The target was a type VI secretion protein from Enterobacteriaceae.

Target sequence: MKTLHLDLRAREGVNNNAKGASLATVVRIYQLKDRQAFDNTDYPSLFAGDGQALQADRVAEKDVRLRPGESVTVDMPMETSAQFVAVAAMFIDPDLTQNSWRLVLTRDELDPARPRIIEASQNQLTLHPFKEK

Starting nanobody, numbered sequentially along the chain: QVQLQESGGGLVQPGGSLRLSCAASGSVSSIWWRGWYRQPPGKQREWVATIFGRGSTMYADSVKGRFAISRDNAKNTVYLQMNDLKPEDTAVYYCNAIMEGSPSWGQGTQVTVSS

Structure prediction before any mutation:
């Protein structure tokens, strides 16, 4: 069984408010059959708690709360019907034009031996390449 | 905890205008952003507009150019100015407040645009 291995890393400056304070950030992880609905769902619809936009595609979901400077490891079984892992961060002031509040990994981009590293910094999510060091 | 109360709904003719209000009370300093959603008859609730913490706004395509979200921080109130109303805008309108974690919702206000 393929395992979803993620290392979620929050920089000290993550999720800044208007006063410059860094805030804890909810990162939502979906296992999806198809990515189209996720790619086309706007930020407010995703985080309103309705869940309707992804209902047909979602086979698993997990929320992780990241404090500034915190790293959290996510280990969960990859559902057999899931073809994508979608990651979205609940930033207080997201950059919606750059679409950097979310990203998607295919099943082939996962590595059973090495967790994929996703960094949350200010209002952006970044996927680290496997050759990071 | 945040409590939300909508007002300003009613019956209006096509082409008319309404202004909805949403007053917040309780732990209002914990609110990240405020939004408006609507549930048309027999349909699922859909997003309408959001105002973010720094004041930027975002609108659904179906209302862009006709609706305007604004806020009065001194009154902890957000508004939805709805212009050029169409029968398709008939819905129960809900406001929400997004905080770290779960959103808070108002109880809704009915808007009816009769043709």
């Amino acid at each position: 069984m393929k395992t979803l291995h993620l290392d979620l890393r929050a920089r000290e400056g993550v999720n800044n408010n208007a006063k410059g304070a860094s805030l804890a950030t909810v990162v939502r992880i979906y296992q999806l059959k198809d990515r189209q609905a996720f790619d086309n769902t706007d930020y407010p619809s995703l985080f309103a708690g309705d869940g309707q936009a992804l209902q047909a595609d979602r086979v698993a979901e997990k929320d992780v709360r990241l404090r500034p400077g915190e790293s959290v490891t996510v280990d969960m079984p990859m559902e057999t019907s899931a073809q994508f892992v979608a990651v979205a961060a609940m930033f207080i002031d997201p950059d919606l034009t750059q679409n950097s509040w979310r990203l998607v990994l295919t099943r082939d981009e996962l590595d059973p031996a090495r967790p994929r590293i996703i960094e949350a910094s200010q209002n952006q999510l970044t996927l680290h390449p496997f050759k990071e060091k | 905890q945040v409590q939300l109360q909508e007002s300003g709904g009613g019956l209006v003719q096509p082409g008319g205008s309404l202004r909805l209000s949403c007053a917040a009370s309780g732990s209002v300093s914990s609110i990240w952003w405020r939004g408006w959603y609507r549930q048309p008859p027999g349909k699922q609730r859909e997003w309408v507009a959001t105002i973010f913490g720094r004041g930027s706004t975002m609108y659904a395509d179906s209302v862009k150019g006709r609706f305007a979200i604004s806020r009065d921080n001194a009154k902890n109130t957000v508004y939805l100015q709805m212009n050029d109303l169409k029968p398709e805008d008939t819905a129960v309108y809900y406001c929400n407040a997004i905080m770290e974690g779960s959103p808070s919702w108002g109880q809704g206000t009915q808007v009816t645009v009769s043709s």

All structures and binding effects described here, however plausible, were predicted rather than measured.

## Mutant 1

The first mutant combined Trp32→Val in CDR1 with Glu100→Ile in CDR3. The tryptophan had packed against target Leu23, Met90, Phe91 and Ile92, and the glutamate had formed a salt bridge with target Arg65. Together, the substitutions lowered predicted affinity, and the starting design remained the incumbent. No reliable binding pose emerged. Valine may have been too small for the hydrophobic patch, though its effect was not isolated.

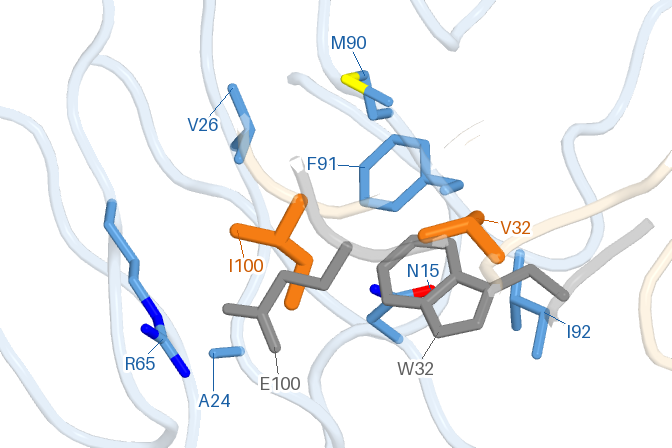
Trp32→Val and Glu100→Ile near target Met90, Ile92 and Arg65, with old side chains gray, new ones orange and target residues blue. In every panel, a dashed line is a polar contact in that particular model; the text counts only contacts that most of the models share.

## Mutant 2

Ile98→Thr altered a CDR3 residue that lay against target Ala48, while Glu100→Arg reversed the charge facing target Arg65. Predicted affinity worsened, and the pair was discarded. The complex could not be modelled with confidence, but repulsion between arginines or a polar group at a nonpolar contact could have contributed.

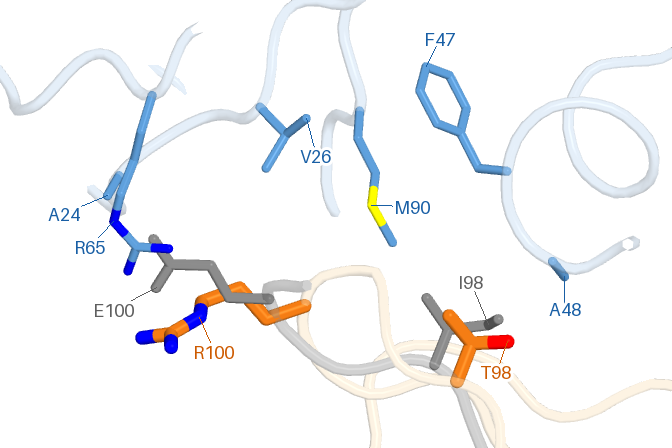
Ile98→Thr and Glu100→Arg near target Phe47, Ala48 and Arg65.

## Mutant 3

Met58→His changed a CDR2 residue that touched target Pro44 and Leu96. Predicted affinity was essentially unaltered, so methionine stayed. Histidine kept the Leu96 contact but lost Pro44, suggesting that this second contact contributed little.

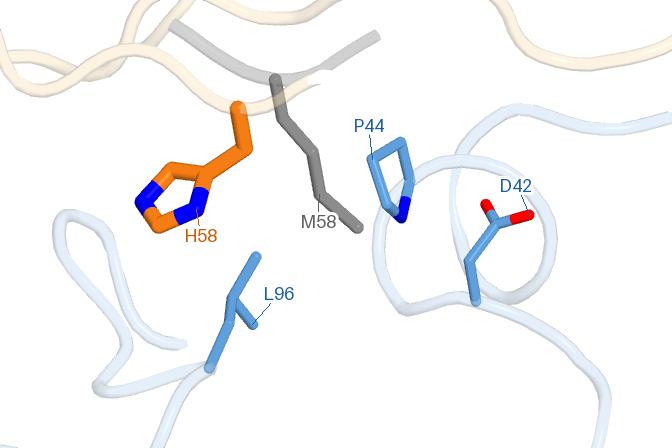
Met58→His near target Pro44 and Leu96.

## Mutant 4

Pro103→Val replaced a CDR3 proline resting on target Ala48. Set against the incumbent, this mutant came out ahead in predicted affinity and took its place. Valine also rested on Ala48, so the contacts did not explain the gain. Removing proline's backbone constraint may have let the loop settle more favorably.

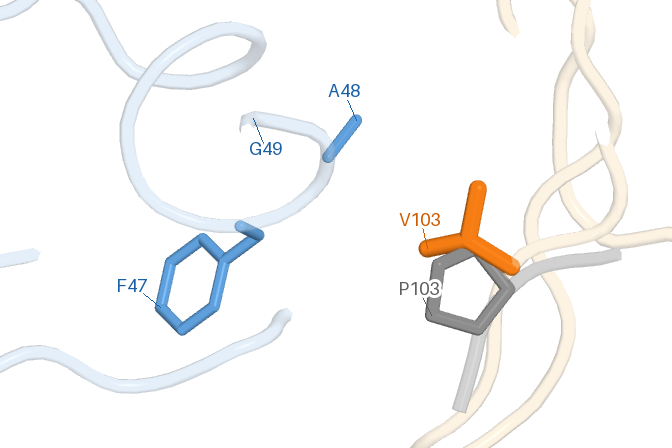
Pro103→Val near target Phe47, Ala48 and Gly49.

## Mutant 5

Phe52→Met in CDR2 was paired with Glu100→Gln. The phenylalanine had packed against target Tyr43, Pro94 and Leu96, and the glutamate had bridged to target Arg65. The pair sharply lowered predicted affinity and was dropped. No dependable pose was found. Flexible methionine may have substituted poorly for a flat ring, although the charge at position 100 disappeared at the same time.

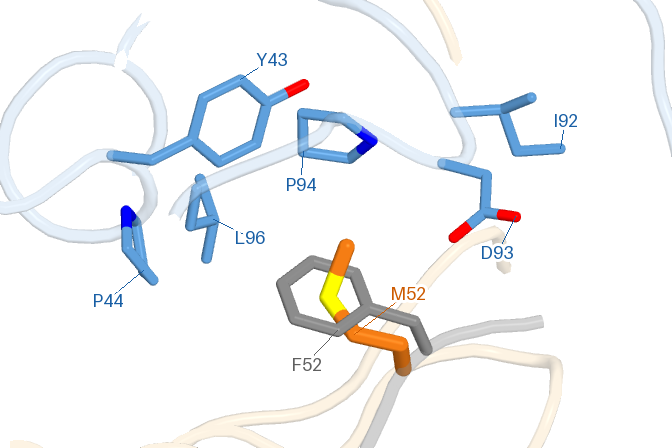
Phe52→Met near target Tyr43, Pro94 and Leu96.

## Mutant 6

Trp32→Leu and Phe52→Leu exchanged two aromatic side chains for aliphatic ones. In the incumbent, Trp32 met target Leu23, Met90 and Ile92, while Phe52 met target Tyr43, Pro94 and Leu96. Computed affinity fell steeply, and neither leucine was kept. The binding pose was uncertain. Since both replacements were nonpolar, at least one site probably required a particular size or shape as well.

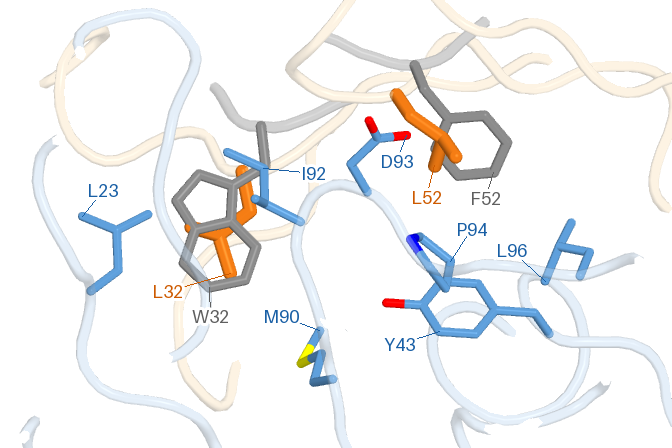
Trp32→Leu and Phe52→Leu near target Leu23, Tyr43, Met90 and Pro94.

## Mutant 7

Asn96→Leu changed a CDR3 residue that only grazed target Ala48. Predicted affinity was compromised, and asparagine was retained. The leucine found no stable partner on the target. Elsewhere, binder Trp33 lost its contact with target Ile92, binder Tyr37 its hydrogen bond to the target Pro44 backbone, and binder Gln44 its contact with target Gln52. The asparagine may therefore have mattered indirectly, by supporting the binding face.

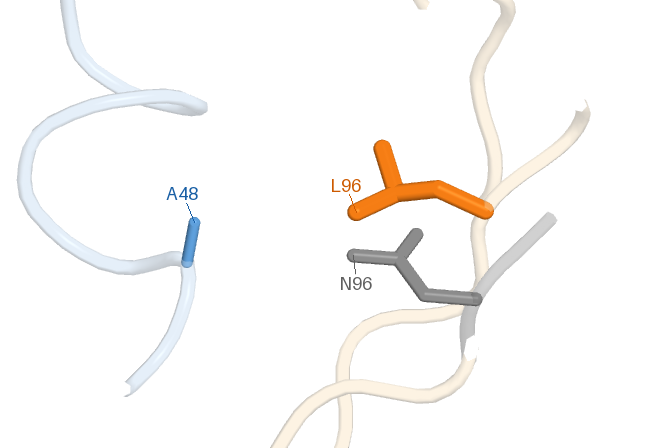
Asn96→Leu near target Ala48.

## Mutant 8

Trp32→Phe put a smaller ring where tryptophan had met target Leu23, Met90 and Ile92, and Glu100→Leu removed the salt bridge to target Arg65. This mutant came out far ahead in predicted affinity and became the incumbent.

Phe32 preserved those hydrophobic contacts, while Leu100 packed against target Ala24, Thr25, Val26 and Arg65. Binder Trp33 gained contacts with target Met90 and Phe91, including a hydrogen bond to the Phe91 backbone. Broader nonpolar packing plausibly outweighed the salt bridge, though neither substitution could be credited alone. The Tyr37 hydrogen bond and Gln44 contact of the binder vanished here too, so neither appeared essential.

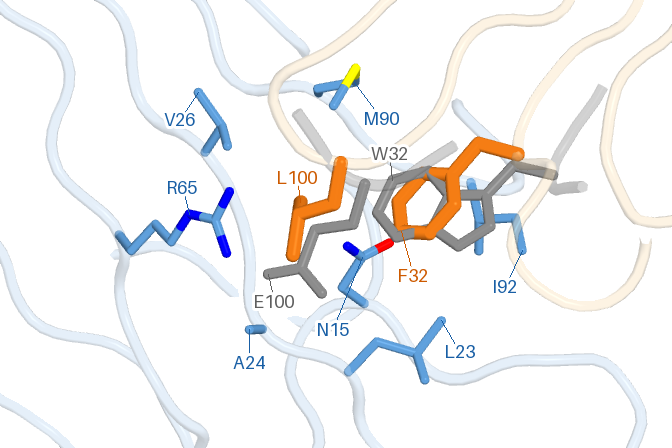
Trp32→Phe and Glu100→Leu near target Leu23, Val26, Arg65 and Met90.

## Mutant 9

Phe32→Met was combined with Arg54→Asn in CDR2. The phenylalanine had covered target Leu23, Met90 and Ile92. The arginine had touched target Ala18, hydrogen-bonded to the target Asn17 backbone and held target Asp93 through a salt bridge and a backbone hydrogen bond. The substitutions greatly reduced predicted affinity and were rejected. No convincing pose remained. Short, neutral asparagine could not have formed the salt bridge, but losing the ring may also have hurt.

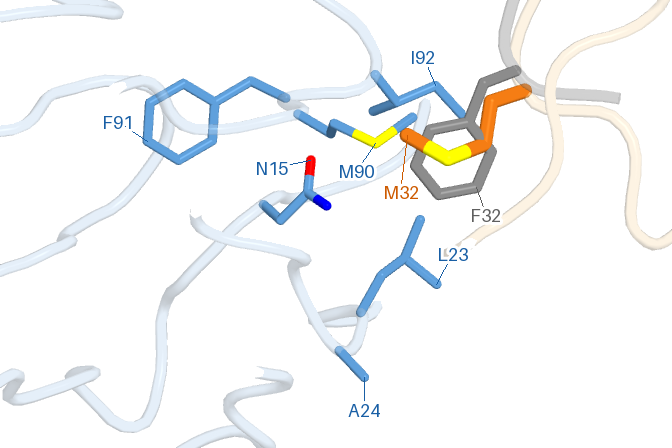
Phe32→Met near target Leu23, Met90 and Ile92.

## Mutant 10

Ile98→Val trimmed one carbon from a side chain that now touched target Phe47, Ala48 and Met90. Modelled affinity worsened greatly, so isoleucine stayed. Valine reached only Met90, and binder Trp33 lost its contacts with target Pro44 and Phe91, including the hydrogen bond. Binder Arg54 gained a hydrogen bond to the target Asn16 backbone, evidently without compensating. The shorter side chain probably loosened a shared hydrophobic cluster.

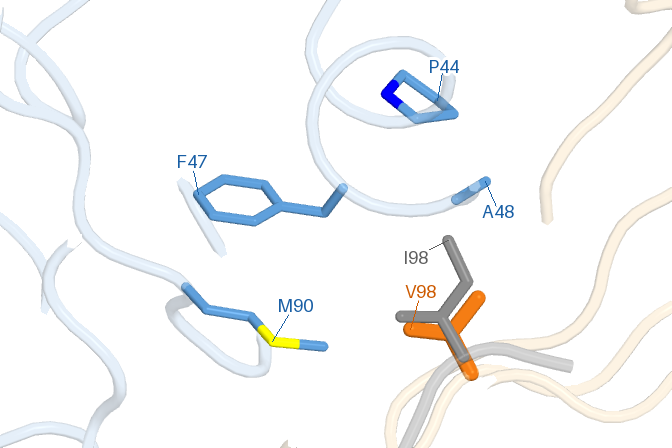
Ile98→Val near target Pro44, Phe47, Ala48 and Met90.

## Mutant 11

Ile98→Leu kept the size of the residue touching target Phe47, Ala48 and Met90 but moved its branch point. Predicted affinity was severely compromised, and the incumbent stood. Leucine retained Phe47 and Met90 but missed Ala48. Binder Trp33 again lost target Pro44, although binder Tyr37 regained its hydrogen bond to that residue's backbone. The site thus seemed to need both the length and the branching of isoleucine.

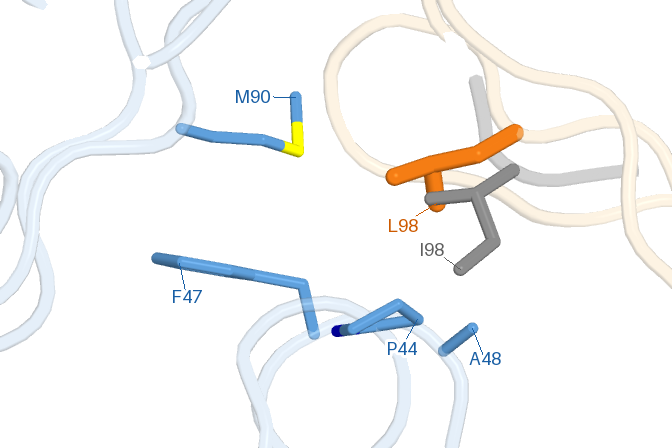
Ile98→Leu near target Pro44, Phe47, Ala48 and Met90.

## Mutant 12

Phe52→Met, this time alone, removed the ring lying against target Tyr43, Pro94 and Leu96. The mutant came out far behind the incumbent in predicted affinity and was set aside. Its pose could not be established. This substitution was therefore sufficient for a large loss, probably because a rigid aromatic face fitted the tyrosine and proline rings better than a flexible chain.

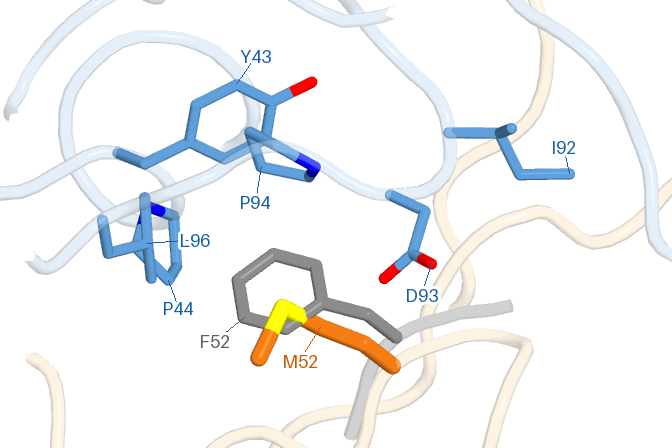
Phe52→Met near target Tyr43, Ile92, Pro94 and Leu96.

## Mutant 13

Phe52→Leu was paired with Met58→Asp. Both original residues had touched target Leu96, with Phe52 also meeting Tyr43 and Pro94, and Met58 meeting Pro44. The pair lowered expected affinity drastically and was not carried forward. No trustworthy pose resulted. The loss matched the other replacements of Phe52, though a charge beside nonpolar residues may have added a penalty.

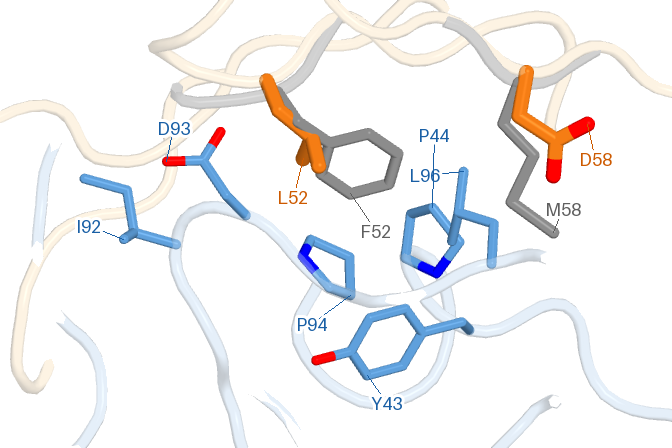
Phe52→Leu and Met58→Asp, laid onto the incumbent's pose, near target Tyr43, Pro44, Pro94 and Leu96.

## Mutant 14

Trp33→Lys in CDR1 accompanied Gly53→Ser in CDR2. The tryptophan had contacted target Tyr43, Pro44, Phe47, Met90, Phe91 and Ile92 and hydrogen-bonded to the Phe91 backbone. The glycine backbone had hydrogen-bonded to target Ile92 and Asp93. Predicted affinity dropped heavily, and both originals were kept. The mutant could not be placed reliably. Lysine may have introduced charge into a hydrophobic hollow, or serine may have crowded the closely approaching backbones.

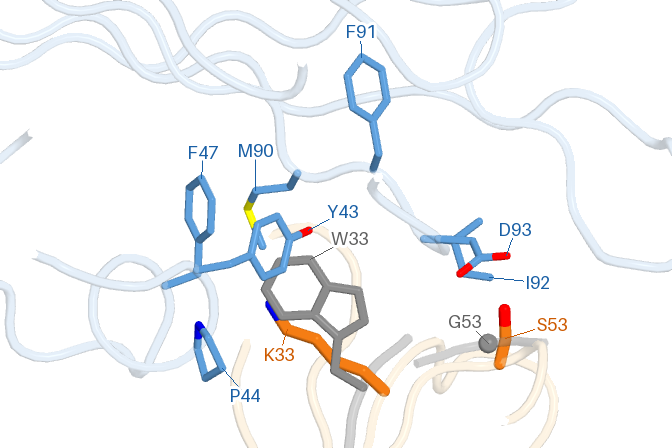
Trp33→Lys and Gly53→Ser near target Tyr43, Phe47, Phe91 and Asp93.

## Mutant 15

Ile98→Asn put a polar amide where isoleucine had met target Phe47, Ala48 and Met90. Predicted affinity was badly compromised, leaving the incumbent in place. There was no credible pose, but an amide would probably have shed water here without finding good hydrogen-bonding partners.

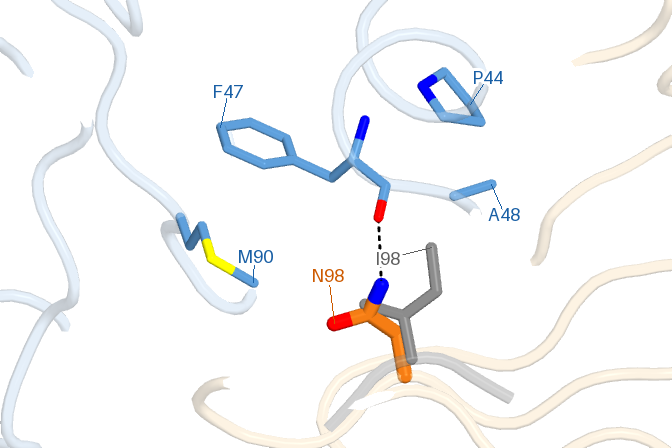
Ile98→Asn near target Phe47, Ala48 and Met90.

## Mutant 16

Thr50→Ser in CDR2 removed a methyl group from a residue touching target Pro44, and Gly101→Asn added a side chain where CDR3 brushed target Val26 and Arg65. The mutant came out far behind in predicted affinity and was discarded. With no secure pose, the cause remained unclear. Lost packing, crowding and strain in the loop were all possible.

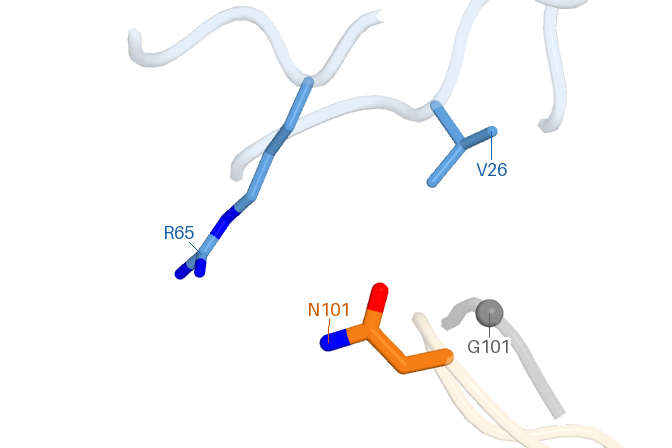
Gly101→Asn near target Val26 and Arg65.

## The resulting design

The best design was mutant 8, which carried Trp32→Phe, Glu100→Leu and Pro103→Val. Its predicted affinity far exceeded that of the starting nanobody, and its interface was modelled with moderate confidence.

Final sequence: QVQLQESGGGLVQPGGSLRLSCAASGSVSSIFWRGWYRQPPGKQREWVATIFGRGSTMYADSVKGRFAISRDNAKNTVYLQMNDLKPEDTAVYYCNAIMLGSVSWGQGTQVTVSS

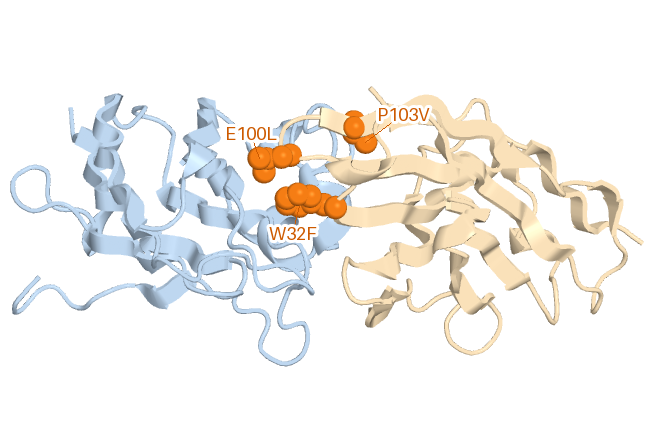
The final complex, with the target pale blue, the binder pale orange and the side chains that differ from the start shown as orange spheres.

## What the target favored

The predictions favored closely fitted hydrophobic packing. Single substitutions gave the clearest evidence: the binder needed isoleucine at 98 against target Phe47, Ala48 and Met90, and did best with an aromatic ring at 52 against target Tyr43, Pro94 and Leu96. Valine was preferred to proline at 103 and asparagine to leucine at 96, while position 58 tolerated histidine.

Combined substitutions supported, less directly, phenylalanine at 32 beside target Leu23 and Ile92, and leucine at 100 across target Ala24, Thr25, Val26 and Arg65. They were also consistent with keeping binder Trp33 in the central hydrophobic cluster, Arg54 opposite target Asp93, Thr50 against target Pro44, and glycines at 53 and 101.

The predictions argued against replacing the binder's interface rings with non-aromatic chains, putting polar or charged groups into the hydrophobic cluster, and treating valine or leucine as equivalent to isoleucine at 98.